Researcher: The target is a CSD domain-containing protein from Legionellales: MSIKSIIQRLKDLFCKTSRMSGIIKFFDRKKRFGFIVSGNNEYFFHAAATDPRDFKALQDGQAVTFTITKGKKGPQADKIEIVR

The starting antibody Fv, numbered sequentially along each chain, is: VH: EVQLLESGGGLVQPGGSLRLSCAASGFTIDDYAMSWVRQAPGKGLEWVSSIVGEGDSTYYADSVKGRFTISRDNSKNTLYLQMNSLRAEDTAVYYCARGELDDGDIRGGLDVWGQGTTVTVSS VL: QAVLTQPASLSASPGASASLTCTLRSGLNVGDRAIYWYQQKPGSPPQYLLRYGSDSDKQQGSGVPSRFSGSKDASANAGILLISGLQSEDEADYYCMIKYYSDSVFGGGTKLTVL

Backbone model:
Amino acid sequence: MSIKSIIQRLKDLFCKTSRMSGIIKFFDRKKRFGFIVSGNNEYFFHAAATDPRDFKALQDGQAVTFTITKGKKGPQADKIEIVR
Amino acid sequence: EVQLLESGGGLVQPGGSLRLSCAASGFTIDDYAMSWVRQAPGKGLEWVSSIVGEGDSTYYADSVKGRFTISRDNSKNTLYLQMNSLRAEDTAVYYCARGELDDGDIRGGLDVWGQGTTVTVSS
Amino acid sequence: QAVLTQPASLSASPGASASLTCTLRSGLNVGDRAIYWYQQKPGSPPQYLLRYGSDSDKQQGSGVPSRFSGSKDASANAGILLISGLQSEDEADYYCMIKYYSDSVFGGGTKLTVL
Repeated sequence: MSIKSIIQRLKDLFCKTSRMSGIIKFFDRKKRFGFIVSGNNEYFFHAAATDPRDFKALQDGQAVTFTITKGKKGPQADKIEIVR
Repeated sequence: EVQLLESGGGLVQPGGSLRLSCAASGFTIDDYAMSWVRQAPGKGLEWVSSIVGEGDSTYYADSVKGRFTISRDNSKNTLYLQMNSLRAEDTAVYYCARGELDDGDIRGGLDVWGQGTTVTVSS
Repeated sequence: QAVLTQPASLSASPGASASLTCTLRSGLNVGDRAIYWYQQKPGSPPQYLLRYGSDSDKQQGSGVPSRFSGSKDASANAGILLISGLQSEDEADYYCMIKYYSDSVFGGGTKLTVL
């Protein structure tokens, strides 16, 4: 196993578990979906990806942390936490 | 009158694939969160996957991510679970379950369950 | 540490009460979420019993007798299923569940024996 292979395995582990920061760009409370902006990217989310305690706080402009998971329409946000 | 009926279980070798189906009657499947929950022999309940919302947002337990795919065909009122790269630890009864949506859409219980379909992964 | 911990077994006499606990691990707070309860008899699928968030945010499952009720013990960080007036048909496995982000997380289950 090469040094480059070991480094790539470590990068993959950290990326797979990394939490990202972003801002809710848009949340449709009736349809229970929205988008989070993080850097130059947007990520779809459904309210099911939030903690139950945070549902009332979901709104445009809310700062959040989240992880990325594979979705049907591309990467989506999961394990979403509001920033207090 | 509300019913869920699973099918597609069977005996399969490690590394194999199966597709489970869950036919719903008495309600419209796309109005609810739908889930798969499994139970290994003599063990407790383990959530596997859910599909929610008009855009079919999908979620998976870590133990099945990348191997299982949940989907539904609303015109057939049927939920599916495609299971690939099966392992011995996937051996279980697989239940289809309906989740009620409310404020927060994630606080509905799994209020209707099917009878289950058995998947056995054995060399 | 498991996310939800339930005692493996519990015994109680007919006519008595049973108090089944579901303890959340350190880092989660029982006050922040509803606790869902399910009953499973041998050879049968689970059945929804009830959910308990608070006295103003609770739901009894369809056809579930009022002798089944939910509560919380904040000091123990636990949800509680109370079954009063125990009957022989209450002998079953009982599971608690919480929503944890997109996951539905079950406890390990408690086997209730009615002697």

Modeller: All structures and binding outcomes here come from computed models of the complex, not from measurements.

Researcher: True or false: VL Y101→F would cost the binder some binding.

Modeller: False; it is predicted to gain binding, and becomes the baseline. This CDR-L3 tyrosine lies against target A49, T50, D51, K79, I80 and E81, hydrogen bonding to E81. Phenylalanine gives up that bond and the A49 contact but keeps the rest, suggesting that the ring matters more than the hydroxyl.

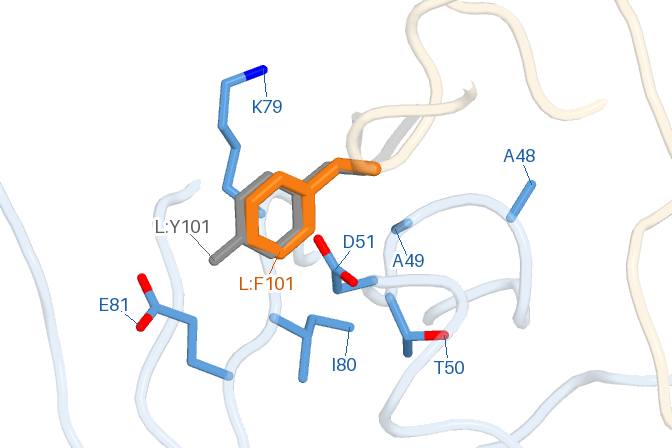
VL Y101→F, old side chain gray and new orange, with target A48 to D51 and K79 to E81 in blue. Dashes in these pictures mark polar contacts in a single prediction; the text counts only contacts that most of the models share.

Researcher: Would VH S57→Y/D103→I/R107→K with VL D32→N outcompete the baseline?

Modeller: No, it is predicted to lose heavily. The original VH residues only graze the target, while VL D32 forms a salt bridge with target R53. No reliable pose emerges, so the lost charge and the added bulk at VH 57 are only suspects.

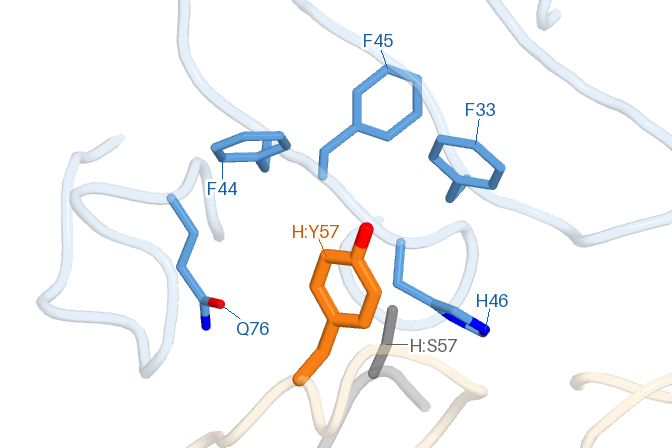
VH S57→Y with target F33, F44, F45, H46 and Q76.

Researcher: Does VL D103→G make the binder stickier?

Modeller: No, less sticky in the model. This CDR-L3 aspartate only brushes target K79, and glycine makes no lasting contact. Losing the attraction to that lysine, or loosening the loop, may account for the drop.

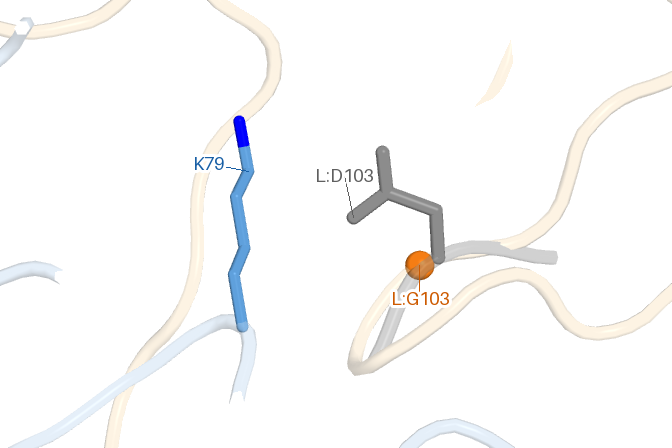
VL D103→G with target K79.

Researcher: Should I expect VH V52→I with VL F101→Y to leave binding intact, or change it?

Modeller: Expect a change for the worse. In CDR-H2, isoleucine keeps valine's contact with target H46 and adds A48. The restored tyrosine regains its hydrogen bond to target E81 but loses I80. Either substitution could be responsible.

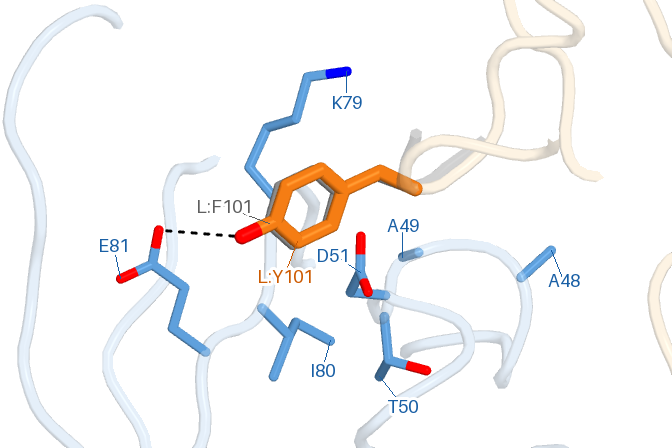
VL F101→Y with target A48 to D51 and K79 to E81.

Researcher: True or false: VL R33→K would cost some binding.

Modeller: True, and the predicted loss is large. This CDR-L1 arginine forms a salt bridge with target D51, despite sitting near the like charge of target R53. With lysine, the complex cannot be placed reliably. Charge is preserved, so arginine's reach or its broad hydrogen-bonding end probably matters.

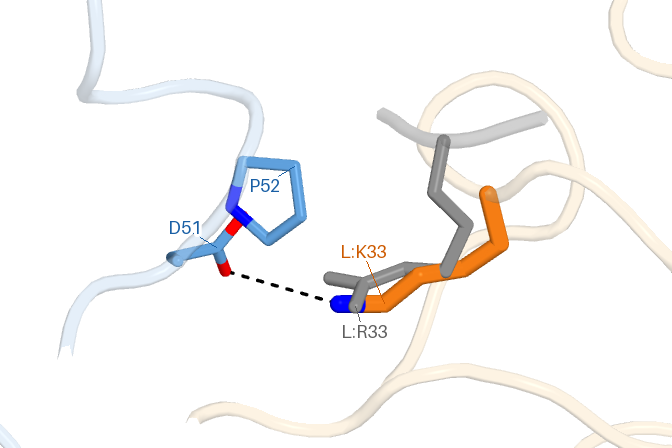
VL R33→K with target D51 and P52.

Researcher: Would VH G55→F/R107→Y outcompete the baseline?

Modeller: Yes, the prediction is that it would, and both substitutions carry forward. In CDR-H2, glycine hardly reaches target K72, whereas phenylalanine settles against target F33 and F44. In CDR-H3, position 107 trades a faint contact with target P52 for faint ones with R32 and A48. VH E54 also gains a salt bridge to target K31. The aromatic packing is an appealing explanation, but neither substitution appears alone.

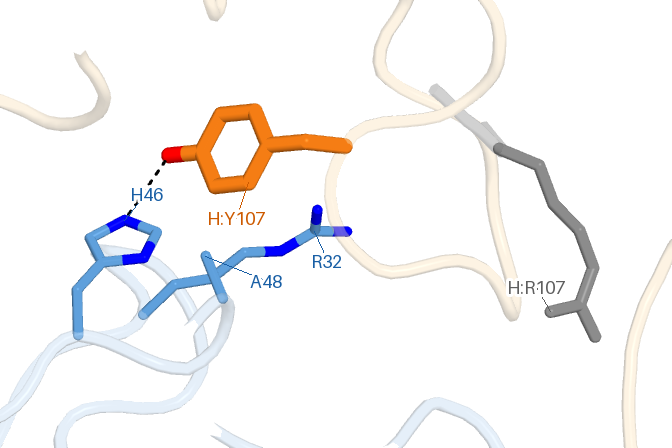
VH R107→Y with target R32, H46 and A48, the old binder laid onto the new pose.

Researcher: Does VH S57→N/Y107→F make it stickier?

Modeller: No, it is modelled as less sticky. Serine skims target F44, H46 and Q76; asparagine presses against the first two and hydrogen bonds to Q76. Phenylalanine sits more firmly on target A48 than tyrosine does. These closer contacts don't explain the loss.

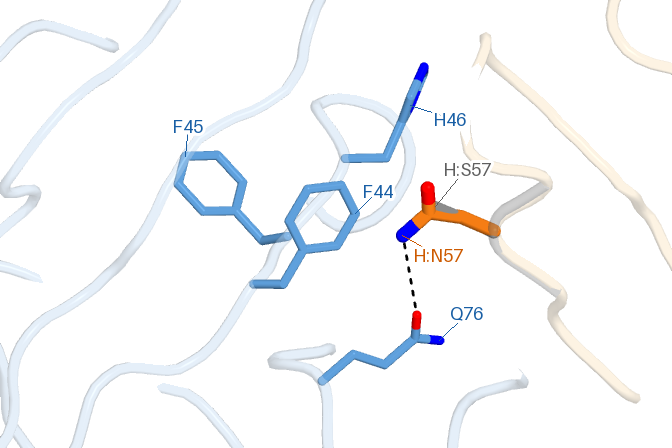
VH S57→N with target F44, F45, H46 and Q76.

Researcher: Should VH S57→A leave binding intact, or change it?

Modeller: Leave it intact, by prediction, and the baseline stays. Alanine rests against target F44 and H46 and drops serine's slight contact with Q76. The hydroxyl at this CDR-H2 position seems dispensable.

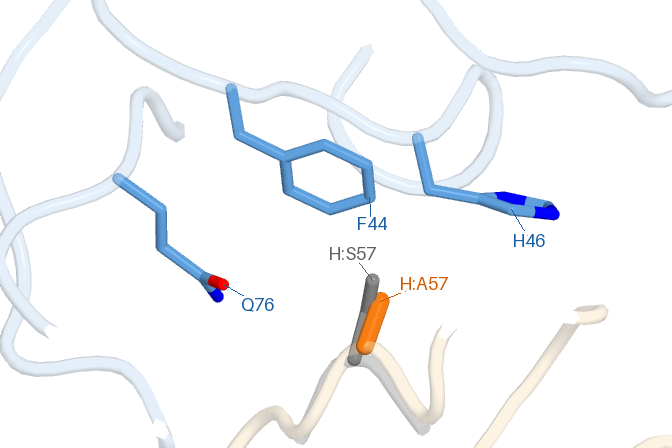
VH S57→A with target F44, H46 and Q76.

Researcher: True or false: VH E54→L/Y59→N would weaken binding.

Modeller: True, predicted binding falls sharply. Both CDR-H2 positions disengage: leucine cannot form the salt bridge to target K31, and asparagine loses tyrosine's packing against target A48, A49 and D78. New contacts from VH F55 to target K73 and VH S57 to target Q76 apparently cannot compensate.

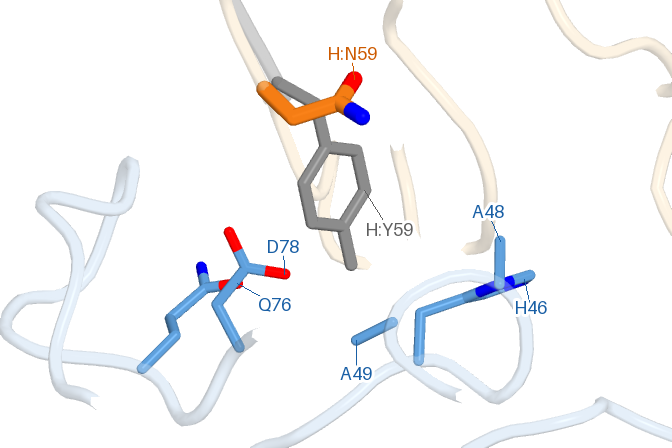
VH Y59→N with target H46, A48, A49, Q76 and D78.

Researcher: Would VH F55→K/L101→Q with VL S102→D/D103→G outcompete the baseline?

Modeller: No, it is expected to lose badly, and its pose is uncertain. In the baseline, VH F55 lies on target F33 and F44, VH L101 grazes target R32, VL S102 shares a backbone hydrogen bond with target A48, and VL D103 now forms a salt bridge with target K79. VL D103→G is already unfavorable alone, and removing the aromatic ring may add to the cost.

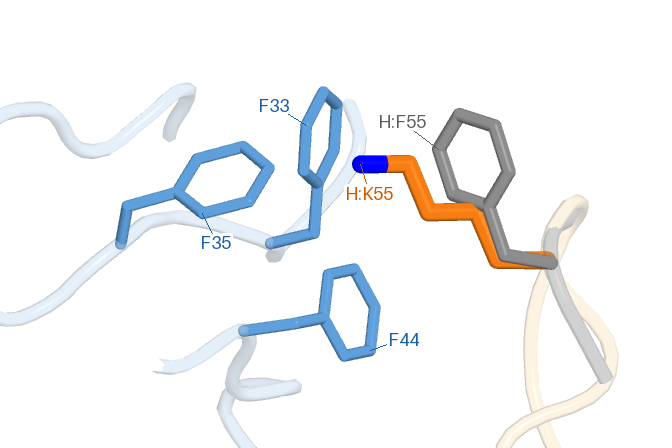
VH F55→K with target F33, F35 and F44, the variant laid onto the earlier design's pose.

Researcher: Does VH Y107→I with VL F101→Y make it stickier?

Modeller: No, about equally sticky in the model, so the baseline stands. Isoleucine packs against target A48, which the old tyrosine only skims. VL Y101 again exchanges contact with target I80 for a hydrogen bond to E81. Tyrosine may cost little in this setting, or the substitutions may offset each other.

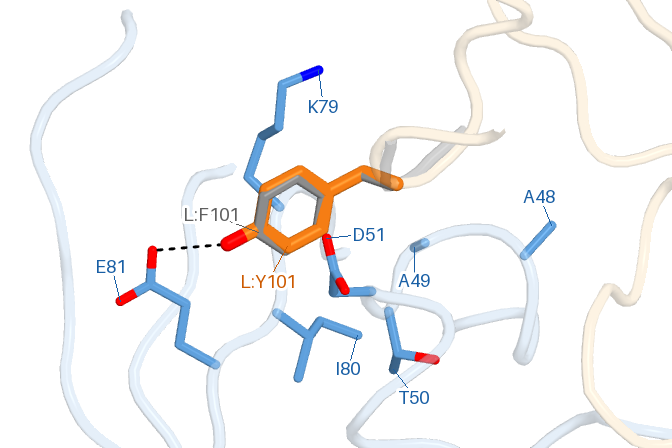
VL F101→Y with target A48 to D51 and K79 to E81.

Researcher: Should I expect VH V52→T/D56→P/Y107→N with VL F101→W to preserve binding, or change it?

Modeller: Expect a large change for the worse. Threonine still meets target H46 and asparagine just reaches A48, but proline loses the salt bridge to target K72. Tryptophan hydrogen bonds to the backbone of target I80 while giving up packing on A49 and I80. The bridges from VH E54 to target K31 and VL D103 to target K79 also vanish. Lost charge pairing plausibly hurts, though no single substitution can be blamed.

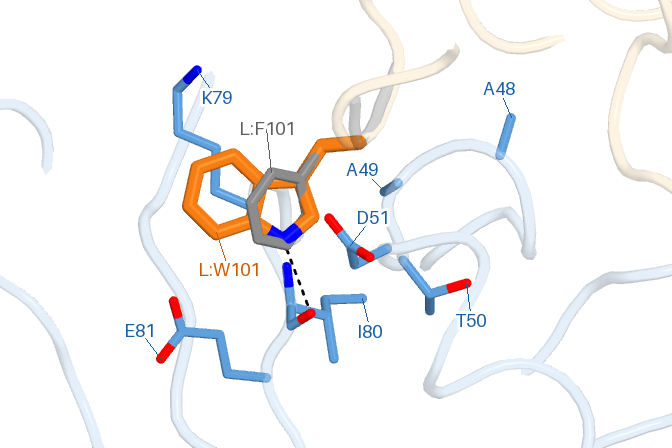
VL F101→W with target A48 to D51 and K79 to E81.

Researcher: True or false: VH Y59→L with VL D32→E would cost some binding.

Modeller: True, computed binding drops. Leucine keeps target A48 and A49 but misses D78, while glutamate preserves the salt bridge to target R53. VL F101 loses target A49, T50 and I80. VL K99 gains target P52, and framework VH K65 pairs with target D78 but nears the like charge of K79. The interface seems to shift at the expense of ring packing.

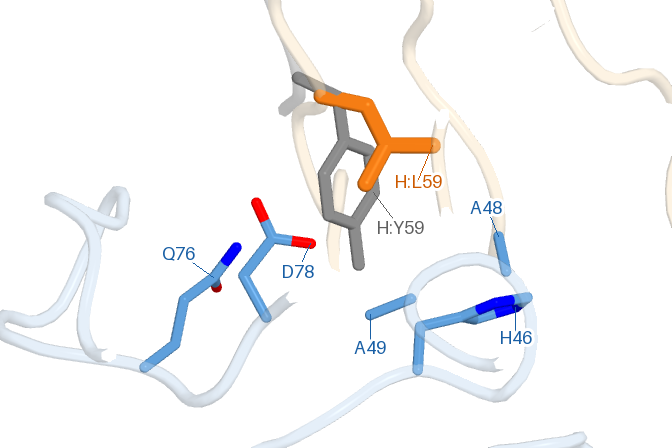
VH Y59→L with target H46, A48, A49, Q76 and D78.

Researcher: Would VH V52→L outcompete the baseline?

Modeller: No, it is predicted to lose. Like isoleucine earlier, leucine keeps target H46 and adds A48. The contacts alone don't explain this, though a larger side chain may crowd a spot that valine already fills.

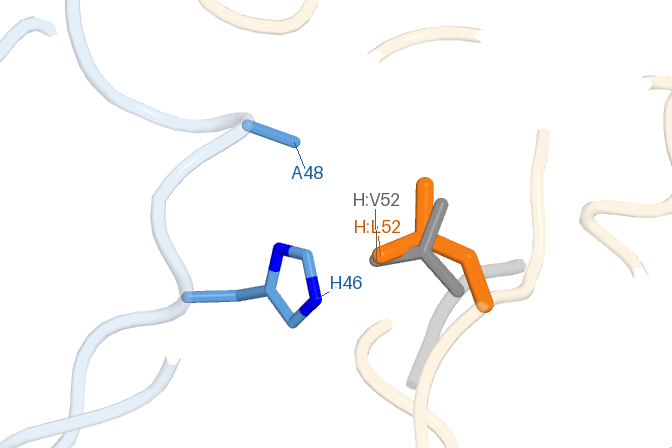
VH V52→L with target H46 and A48.

Researcher: Does VH S57→A/G99→F/E100→I/I106→V make it stickier?

Modeller: Yes, stickier by prediction, and this design becomes the baseline. In CDR-H3, V106 keeps isoleucine's packing against target A47, A48 and F55 and adds a backbone hydrogen bond to target R32. VH 99 and 100 have no lasting target contact before or after, and VH A57, neutral alone, only brushes target F44 and H46. The CDR-H3 substitutions may reshape the loop, but their shares cannot be separated.

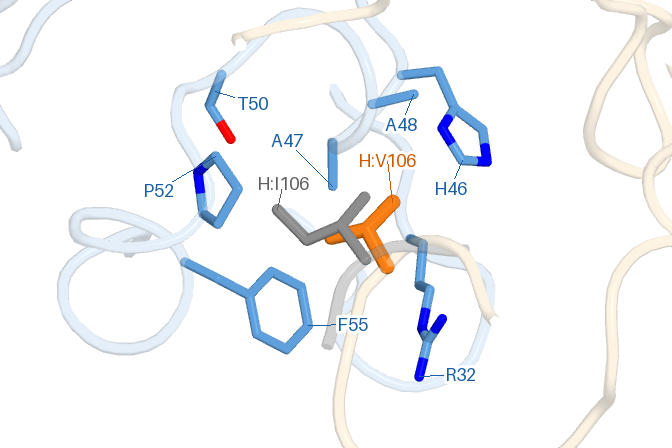
VH I106→V with target R32, H46, A47, A48, T50, P52 and F55.

Researcher: Should VH G53→D/E54→T/Y59→K with VL R33→S leave binding intact, or change it?

Modeller: Change it, much for the worse in the prediction, with no dependable pose. The substitutions remove the salt-bridge partners of target K31 and D51, replace the ring lying on target A48, A49 and D78, and put a charge where glycine skims target H46. Any of these could contribute.

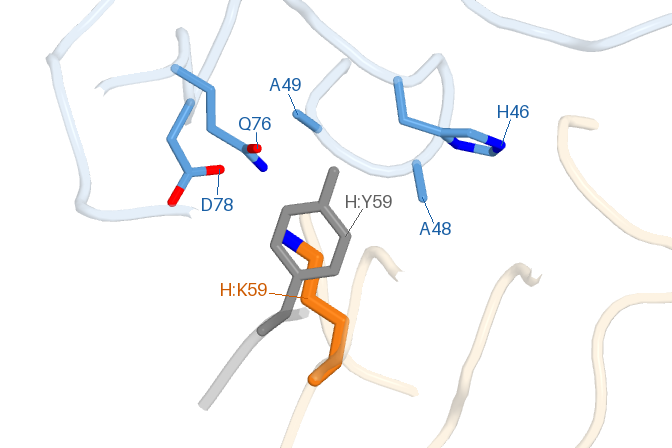
VH Y59→K with target H46, A48, A49, Q76 and D78.

Researcher: True or false: VL Y100→K/S102→I would weaken binding.

Modeller: True, the modelled loss is large. Lysine, like tyrosine, hardly touches target D51, and isoleucine keeps the backbone hydrogen bond to target A48 while adding packing there. VH V106 loses its bond to target R32, while VH Y107 gains contacts with target A47, T50 and P52. That suggests CDR-H3 moves, but doesn't explain so large a drop.

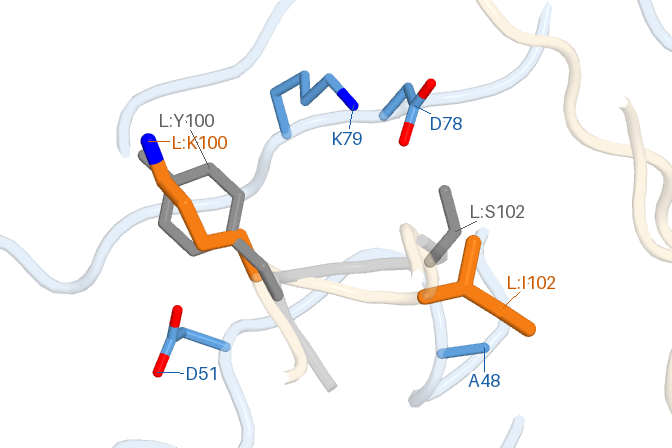
VL Y100→K/S102→I with target A48, D51, D78 and K79.

Researcher: Which design is best overall?

Modeller: The one carrying VH G55→F/S57→A/G99→F/E100→I/I106→V/R107→Y and VL Y101→F. It is predicted to bind far better than the start, with a confidently modelled interface. Its sequence is: VH: EVQLLESGGGLVQPGGSLRLSCAASGFTIDDYAMSWVRQAPGKGLEWVSSIVGEFDATYYADSVKGRFTISRDNSKNTLYLQMNSLRAEDTAVYYCARFILDDGDVYGGLDVWGQGTTVTVSS VL: QAVLTQPASLSASPGASASLTCTLRSGLNVGDRAIYWYQQKPGSPPQYLLRYGSDSDKQQGSGVPSRFSGSKDASANAGILLISGLQSEDEADYYCMIKYFSDSVFGGGTKLTVL

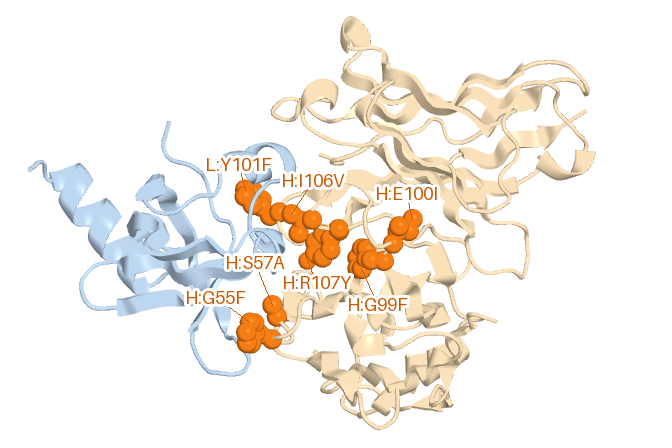
The whole final complex, target pale blue and binder pale orange, with side chains that differ from the start as orange spheres.

Researcher: What does this target want from a binder?

Modeller: The predictions favor aromatic rings on three patches: phenylalanine at VL 101 against target A49 to D51, K79 and E81; phenylalanine at VH 55 against target F33 and F44; and tyrosine at VH 59 against target A48, A49 and D78. Near target H46 they favor compact residues, valine at VH 52 and serine or alanine at VH 57. VH V106 and VL S102 supply backbone hydrogen bonds to target R32 and A48, respectively.

They also favor keeping the charge pairs: VH E54 with target K31, VH D56 with target K72, VL D32 with target R53, VL D103 with target K79, and specifically arginine at VL 33 with target D51.

They argue against enlarging VH 52, lysine at VL 33, glycine at VL 103, and combinations that strip out rings or salt bridges, although much of the evidence comes from grouped substitutions. An extra contact or hydrogen bond is not enough by itself to improve predicted binding.